# Reshaping a nanobody against a TraR/DksA family regulator

The starting design is a 113-residue nanobody (VHH), set against a TraR/DksA family transcriptional regulator from Rhizobacter sp. None of these binders has been made or tested: the structures and the effects on binding are all computed. Numbering is sequential along each chain, not by an antibody scheme.

Target sequence: MSPLTAQQTRSLELLLIEREKQLDAEIASARDATRQRNDARLGDVTDRKEGADQDVTEEVAEAETGRDITELNAVQAARLRLGAGLYGRCLDCAEPIAYARLQAQPAASRCARCQTGHEEKLGQQR

Starting nanobody: QVQLQESGGGLVQPGGSLRLSCAASGTTSGLPLAGWYRQAPGKERELVASIFKNGNTYYAESVEGRFTISRDNVKNTLYLQMNSLKPEDTAMYYCRDFDNMSWGQGTQVTVSS

The nanobody lies across a target helix and the loop that follows it. In CDR3, Phe98 rests against target Leu80, Arg81 and Leu86, and its backbone hydrogen bonds to Arg81. Nearby, Arg96 touches target Leu80, and Met101 meets target Gln76 and Ala77. Pro32 and Leu33 of CDR1 join Asp99 around target Leu91. In CDR2, Phe52 covers target Arg89, Cys90, Leu91 and Ala94, while Asn54 hydrogen bonds to the backbone of target Cys93.

Each trial alters the working design, meaning the best so far, and is compared with it.

## Trial 1

The p.Phe52His/p.Lys53Asn/p.Arg96Tyr variant is predicted to be far less able to bind the target. No reliable complex emerges. Asn53 removes a positive charge near target Lys121, but His52 puts a smaller, polar ring in place of the one covering the target loop, and Tyr96 brings a rigid ring to the position beside target Leu80. Any of these changes could contribute.

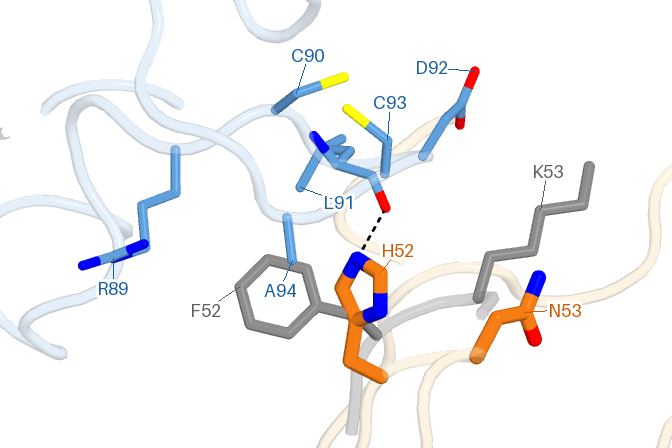
Binder changes p.Phe52His/p.Lys53Asn beside target Arg89 through Ala94, with old side chains gray, new ones orange and target residues blue. Only one of the repeated predictions is pictured each time, with dashes for its possible hydrogen bonds; some don't hold up in repeat predictions, and the text doesn't count them.

## Trial 2

With p.Phe98Val, predicted engagement with the target fades sharply. The binder has no dependable placement. Valine keeps the hydrophobic character but is probably too short to span target Leu80, Arg81 and Leu86 as the ring does.

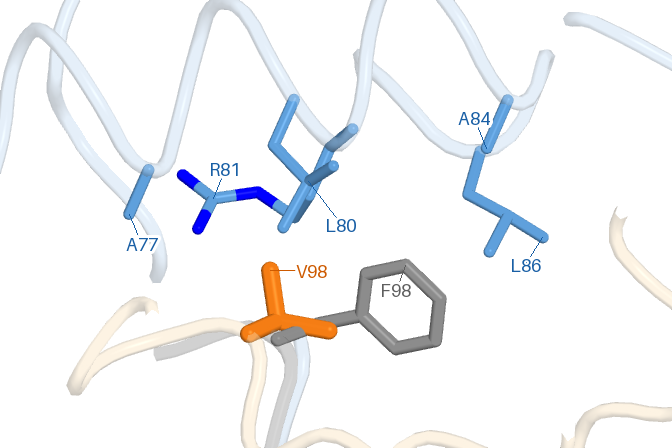
The p.Phe98Val variant laid onto the working design's pose, near target Leu80, Arg81 and Leu86.

## Trial 3

Adding p.Phe98Leu is expected to make binding weaker. Leucine retains the contact with target Leu80 and the backbone hydrogen bond to Arg81, but no longer packs against Arg81 or Leu86. Binder Phe52 now reaches target Leu86, and Asp99 forms a salt bridge with target Arg81, yet these gains apparently cannot replace the ring's broad surface.

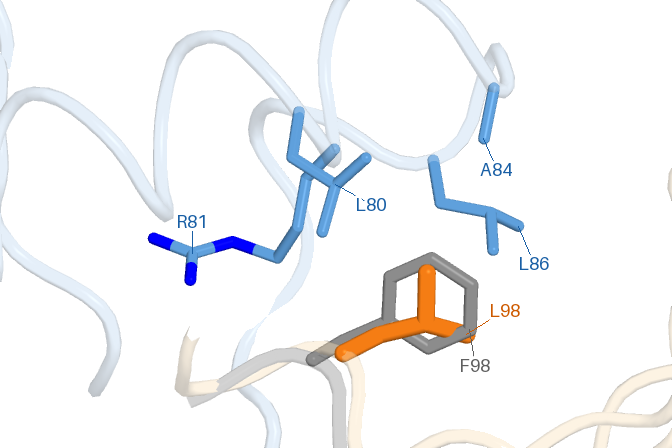
The p.Phe98Leu change beside target Leu80, Arg81, Ala84 and Leu86.

## Trial 4

In the working design, p.Pro32Ile/p.Asn54Ile/p.Met101Val seems very unfavorable to predicted binding. The complex cannot be placed with confidence. Ile32 removes proline's backbone constraint beside target Leu91, Ile54 has no side-chain amide to offer target Cys93, and Val101 shortens the reach toward target Gln76 and Ala77. Their effects cannot be separated.

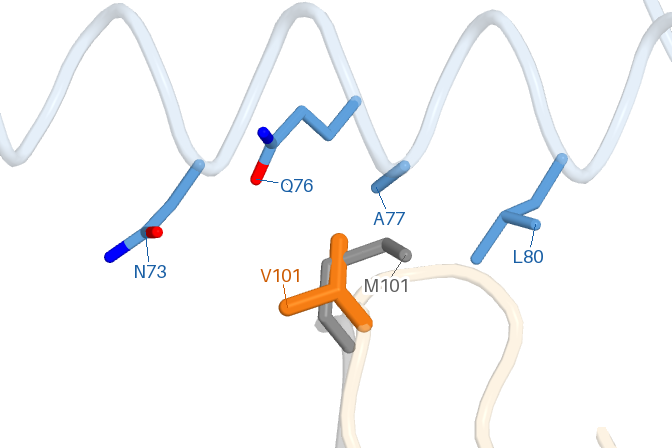
The p.Met101Val change near target Asn73, Gln76, Ala77 and Leu80.

## Trial 5

The combination p.Ser29Asp/p.Pro32Ile/p.Phe98Tyr greatly reduces predicted affinity. No trustworthy pose results. Ser29 in CDR1 has no stable target contact to lose, so suspicion falls more readily on the proline removed beside target Leu91 or the hydroxyl added at position 98, though neither is isolated here.

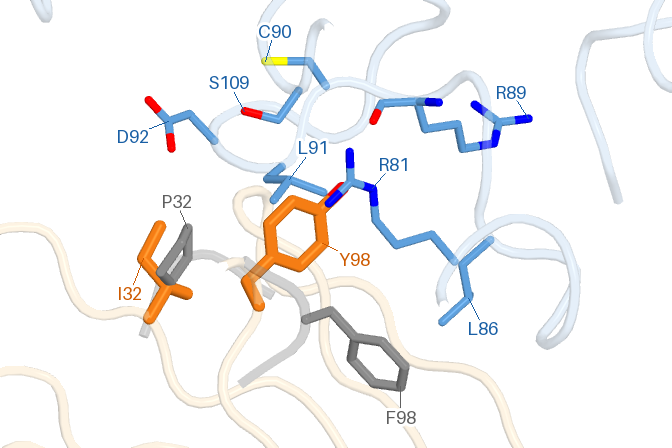
The p.Pro32Ile/p.Phe98Tyr changes laid onto the working design's pose, near target Arg81, Leu86 and Leu91.

## Trial 6

The computed effect of p.Ser29Val/p.Asp99Glu/p.Met101Gln is a large drop in engagement. Valine adds a branched side chain to CDR1, glutamate lengthens the acid beside target Leu91, and glutamine makes the contact with the target helix more polar. With no credible complex to inspect, the loss remains unexplained.

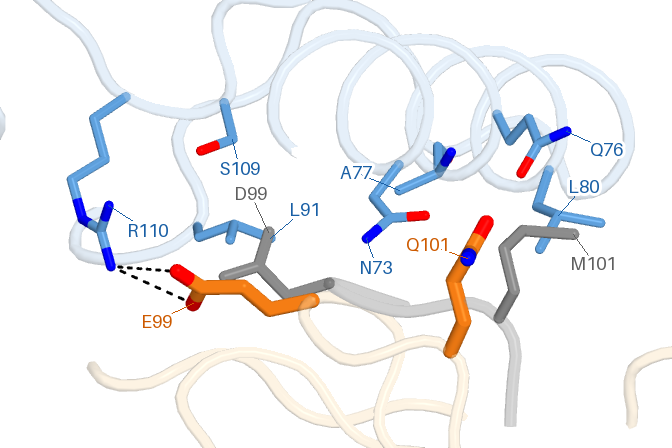
The p.Asp99Glu/p.Met101Gln changes near target Gln76, Ala77, Leu91 and Arg110.

## Trial 7

The p.Lys53Arg/p.Asn56Ile/p.Met101Gln variant is predicted to bind about as well as the working design. Where Lys53 lies near the like charge of target Lys121, Arg53 forms a salt bridge with target Asp92. Ile56 keeps the contact with target Ala94. Gln101 gives up target Ala77 but hydrogen bonds to Gln76, and Phe98 gains target Ala84. Attractive new contacts need not add up to a gain, and the changes are not kept.

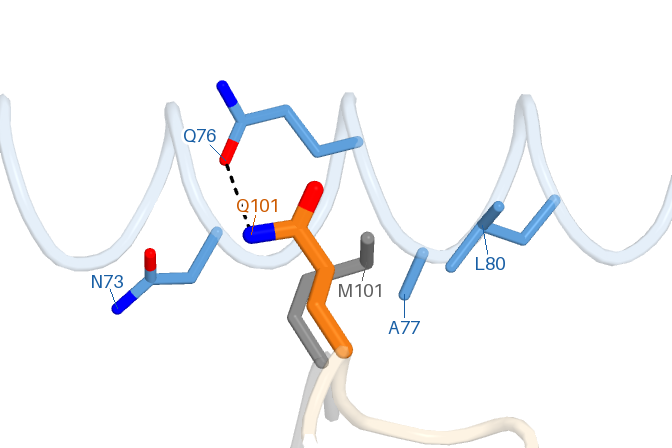
The p.Met101Gln change beside target Asn73, Gln76, Ala77 and Leu80.

## Trial 8

With p.Phe98Tyr alone, modelled engagement falls steeply. The binder finds no convincing position. The only addition is a hydroxyl, which may crowd the site or lack a polar partner near target Leu80 and Leu86. This change could by itself account for the loss in trial 5.

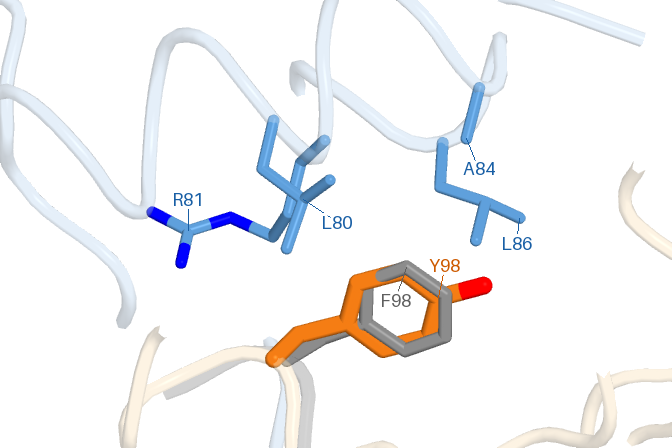
The p.Phe98Tyr variant laid onto the working design's pose, near target Leu80, Arg81, Ala84 and Leu86.

## Trial 9

Adding p.Ser50Leu is expected to make binding much weaker. Ser50 in CDR2 only grazes target Leu86, and enlarging it leaves no reliable pose. There may be too little room for leucine, even beside a hydrophobic partner.

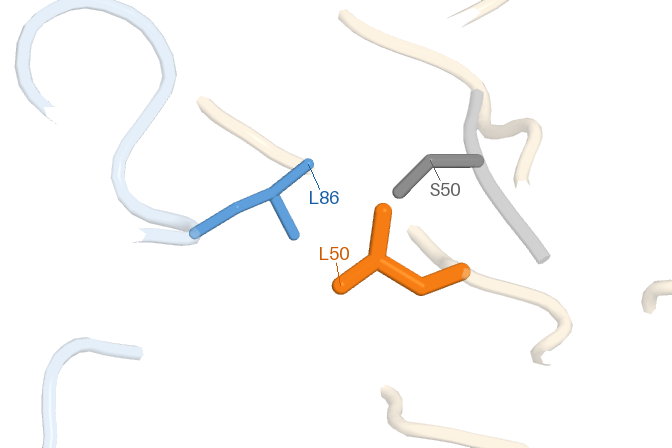
The p.Ser50Leu change beside target Leu86.

## Trial 10

The set p.Ser29Lys/p.Phe52His/p.Asn56Leu appears strongly unfavorable to predicted binding. The complex is too uncertain to read. Lys29 adds charge to CDR1, and Leu56 replaces an amide beside target Ala94. His52 recurs from trial 1, which suggests, without proving, that the target loop prefers phenylalanine's nonpolar face.

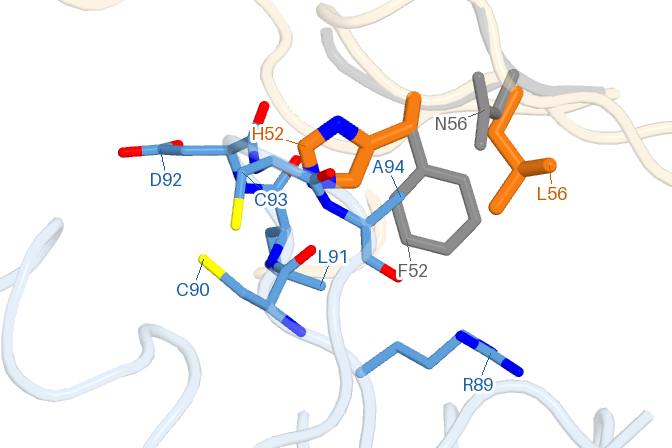
The p.Phe52His/p.Asn56Leu changes laid onto the working design's pose, beside target Arg89 through Ala94.

## Trial 11

For the modelled complex, p.Phe98His is a strongly affinity-reducing change. No dependable pose remains. Histidine is flat and aromatic, but also smaller and more polar. Taken with valine, leucine and tyrosine, it suggests that the patch around target Leu80 and Leu86 needs a side chain both broad and nonpolar.

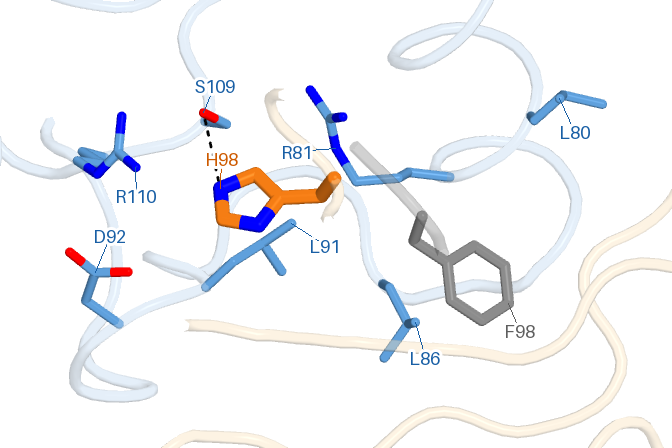
The p.Phe98His change with target Leu80, Arg81, Leu86, Leu91 and Arg110.

## Trial 12

The predicted effect of p.Asn56Thr is improved engagement. This CDR2 position touches target Ala94 before and after, while binder Leu33 gains a contact with target Arg81. Threonine's compact, methyl-bearing side chain may suit the small alanine, although the contacts do not clearly explain the gain. This variant becomes the working design.

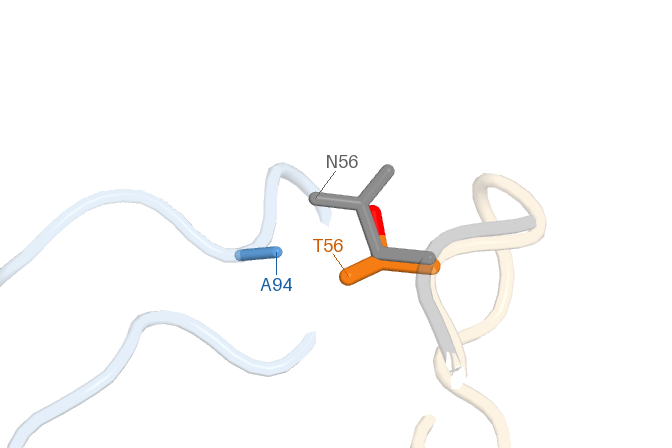
The p.Asn56Thr change beside target Ala94.

## Trial 13

The p.Pro32Gln/p.Tyr58Arg/p.Phe98Tyr variant is predicted to be far less able to bind. Gln32 loses proline's contact with target Leu91. In CDR2, Arg58 gives up tyrosine's packing against target Leu86 and approaches the like charge of target Arg89. Tyr98 retains target Ala84 and Leu86 but loses Leu80 and Arg81, including the backbone hydrogen bond. All three changes plausibly cost something.

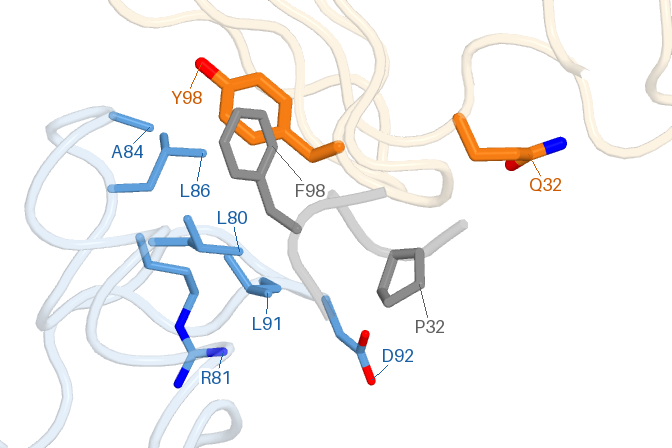
The p.Pro32Gln/p.Phe98Tyr changes near target Leu80, Arg81, Leu86 and Leu91.

## Trial 14

With p.Leu33Phe/p.Arg96Leu/p.Met101Tyr, predicted engagement declines. Phe33 keeps target Arg81 and Leu91 but loses Leu86, and Leu96 only brushes target Leu80. Tyr101 adds target Ala77 to the contacts with Gln76 and Leu80, while binder Tyr37 reaches target Leu80 and Lys53 engages target Leu91 and Asp92. However, Pro32 leaves target Leu91, and Phe98 leaves target Leu80 and Leu86. The new rings may shift the binder at the expense of its central packing.

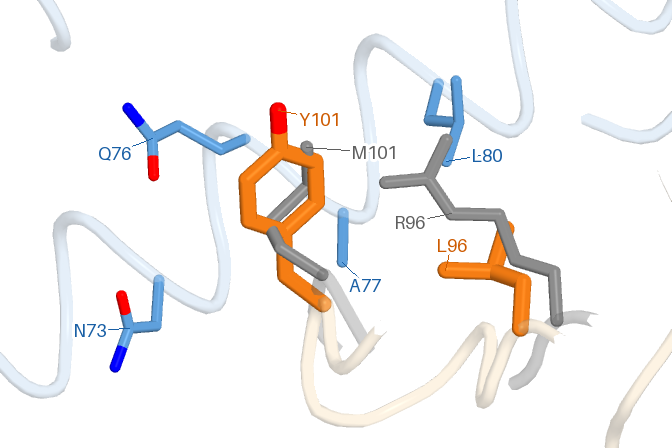
The p.Arg96Leu/p.Met101Tyr changes beside target Asn73, Gln76, Ala77 and Leu80.

## Trial 15

Adding p.Ser29Thr is expected to make little difference to binding. Neither small side chain holds a lasting target contact, so the extra methyl group presumably has nothing to meet. Framework Leu47 gains a contact with target Leu86 without evident benefit, and the change is not kept.

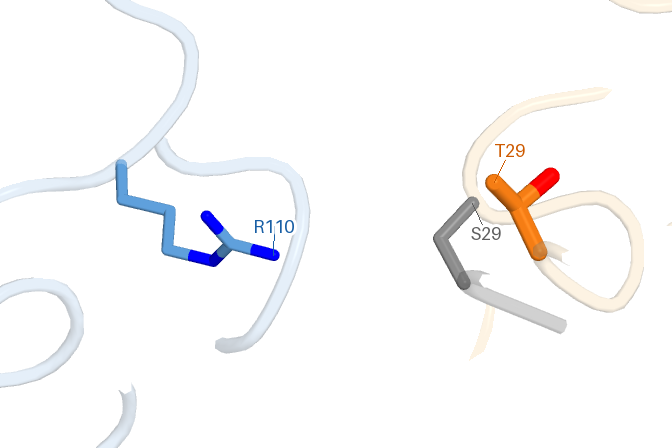
The p.Ser29Thr change, drawn with target Arg110.

## Trial 16

In the working design, p.Leu33His/p.Asn54Thr/p.Asn100Lys seems highly unfavorable to predicted binding. No reliable complex forms. His33 brings polarity between target Leu86 and Leu91, Thr54 may be too short to keep the hydrogen bond to target Cys93, and Lys100 adds charge where asparagine skims target Ala77 and Leu80. The cause cannot be narrowed further.

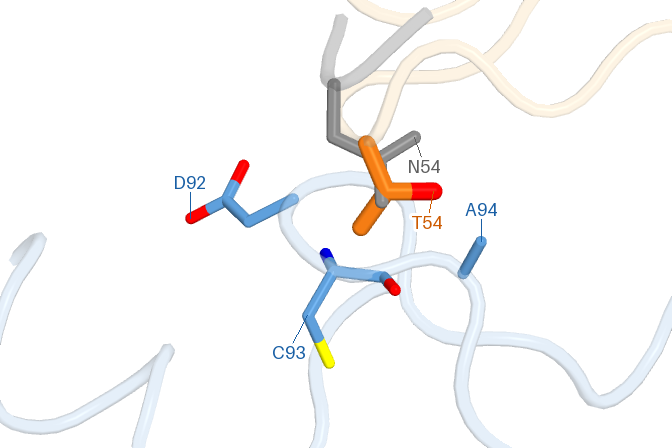
The p.Asn54Thr change laid onto the working design's pose, beside target Asp92, Cys93 and Ala94.

## Trial 17

The p.Asp99Phe change enhances predicted affinity. Both side chains touch target Leu91, but the ring offers more nonpolar surface than the short acid, which may explain the gain. Binder Met101 also picks up target Ala77. The working design now carries Thr56 and Phe99.

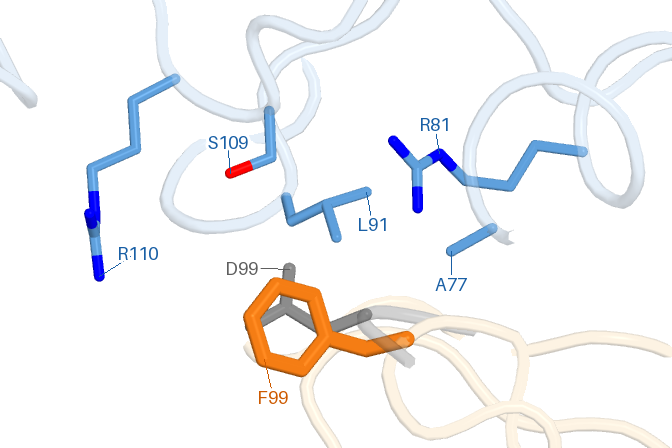
The p.Asp99Phe change near target Arg81, Leu91, Ser109 and Arg110.

## Trial 18

The computed effect of p.Ser29Leu/p.Arg96Leu/p.Phe99Glu is improved engagement. Where serine has no stable partner, Leu29 nestles against target His118, Lys121, Leu122 and Gln125, and neighboring Thr28 reaches target Leu122. Leu96 maintains the contact with target Leu80. Glu99 still touches target Leu91 and adds a salt bridge to Arg110. Binder Leu33 gains a backbone hydrogen bond to target Leu91, and Phe52 reaches target Leu86, while Ser50, Phe98 and Met101 give up target Leu86, Ala84 and Leu80, respectively.

The new helical patch and the salt bridge are both plausible sources of the gain, but neither is isolated. Glu99 and Leu96 also appear in the poorer variants of trials 6 and 14, so neither guarantees improvement. All three changes are kept.

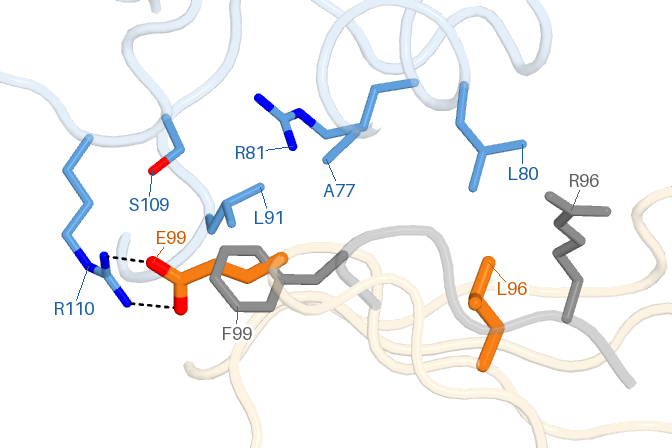
The p.Arg96Leu/p.Phe99Glu changes near target Leu80, Arg81, Leu91 and Arg110.

## The final design

The best design overall comes from trial 18 and differs from the start by p.Ser29Leu/p.Asn56Thr/p.Arg96Leu/p.Asp99Glu. It is predicted to bind far better than the start, with a confidently modelled interface.

Final nanobody: QVQLQESGGGLVQPGGSLRLSCAASGTTLGLPLAGWYRQAPGKERELVASIFKNGTTYYAESVEGRFTISRDNVKNTLYLQMNSLKPEDTAMYYCLDFENMSWGQGTQVTVSS

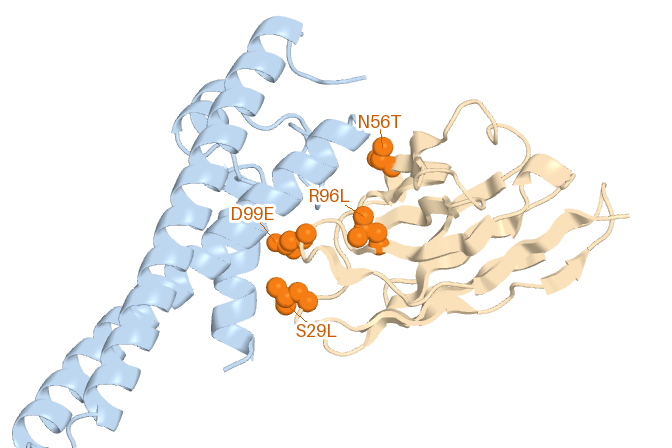
The whole final complex, with the target pale blue, the binder pale orange and side chains that differ from the start as orange spheres.

## What this target wants

The predictions favor nonpolar cover over target Leu80, Leu86 and Leu91. The clearest requirement is phenylalanine at binder position 98, where every smaller or more polar replacement fares worse. Pro32, Leu33, Phe52 and Tyr58 complete this cover, and Asn54 hydrogen bonds to the target loop's backbone. They appear worth keeping, though each is changed only in combination.

Around that core, the predictions favor compact threonine at position 56, and more reach than aspartate at position 99, either a ring against target Leu91 or, in the final context, a glutamate extending to target Arg110. The best design also uses leucine at position 29 to reach the helix bearing target Leu122, and leucine at position 96 against target Leu80. The predictions discourage leucine's bulk at position 50, added polarity in the hydrophobic center, and new contacts that pull Phe98 away from the target's leucines.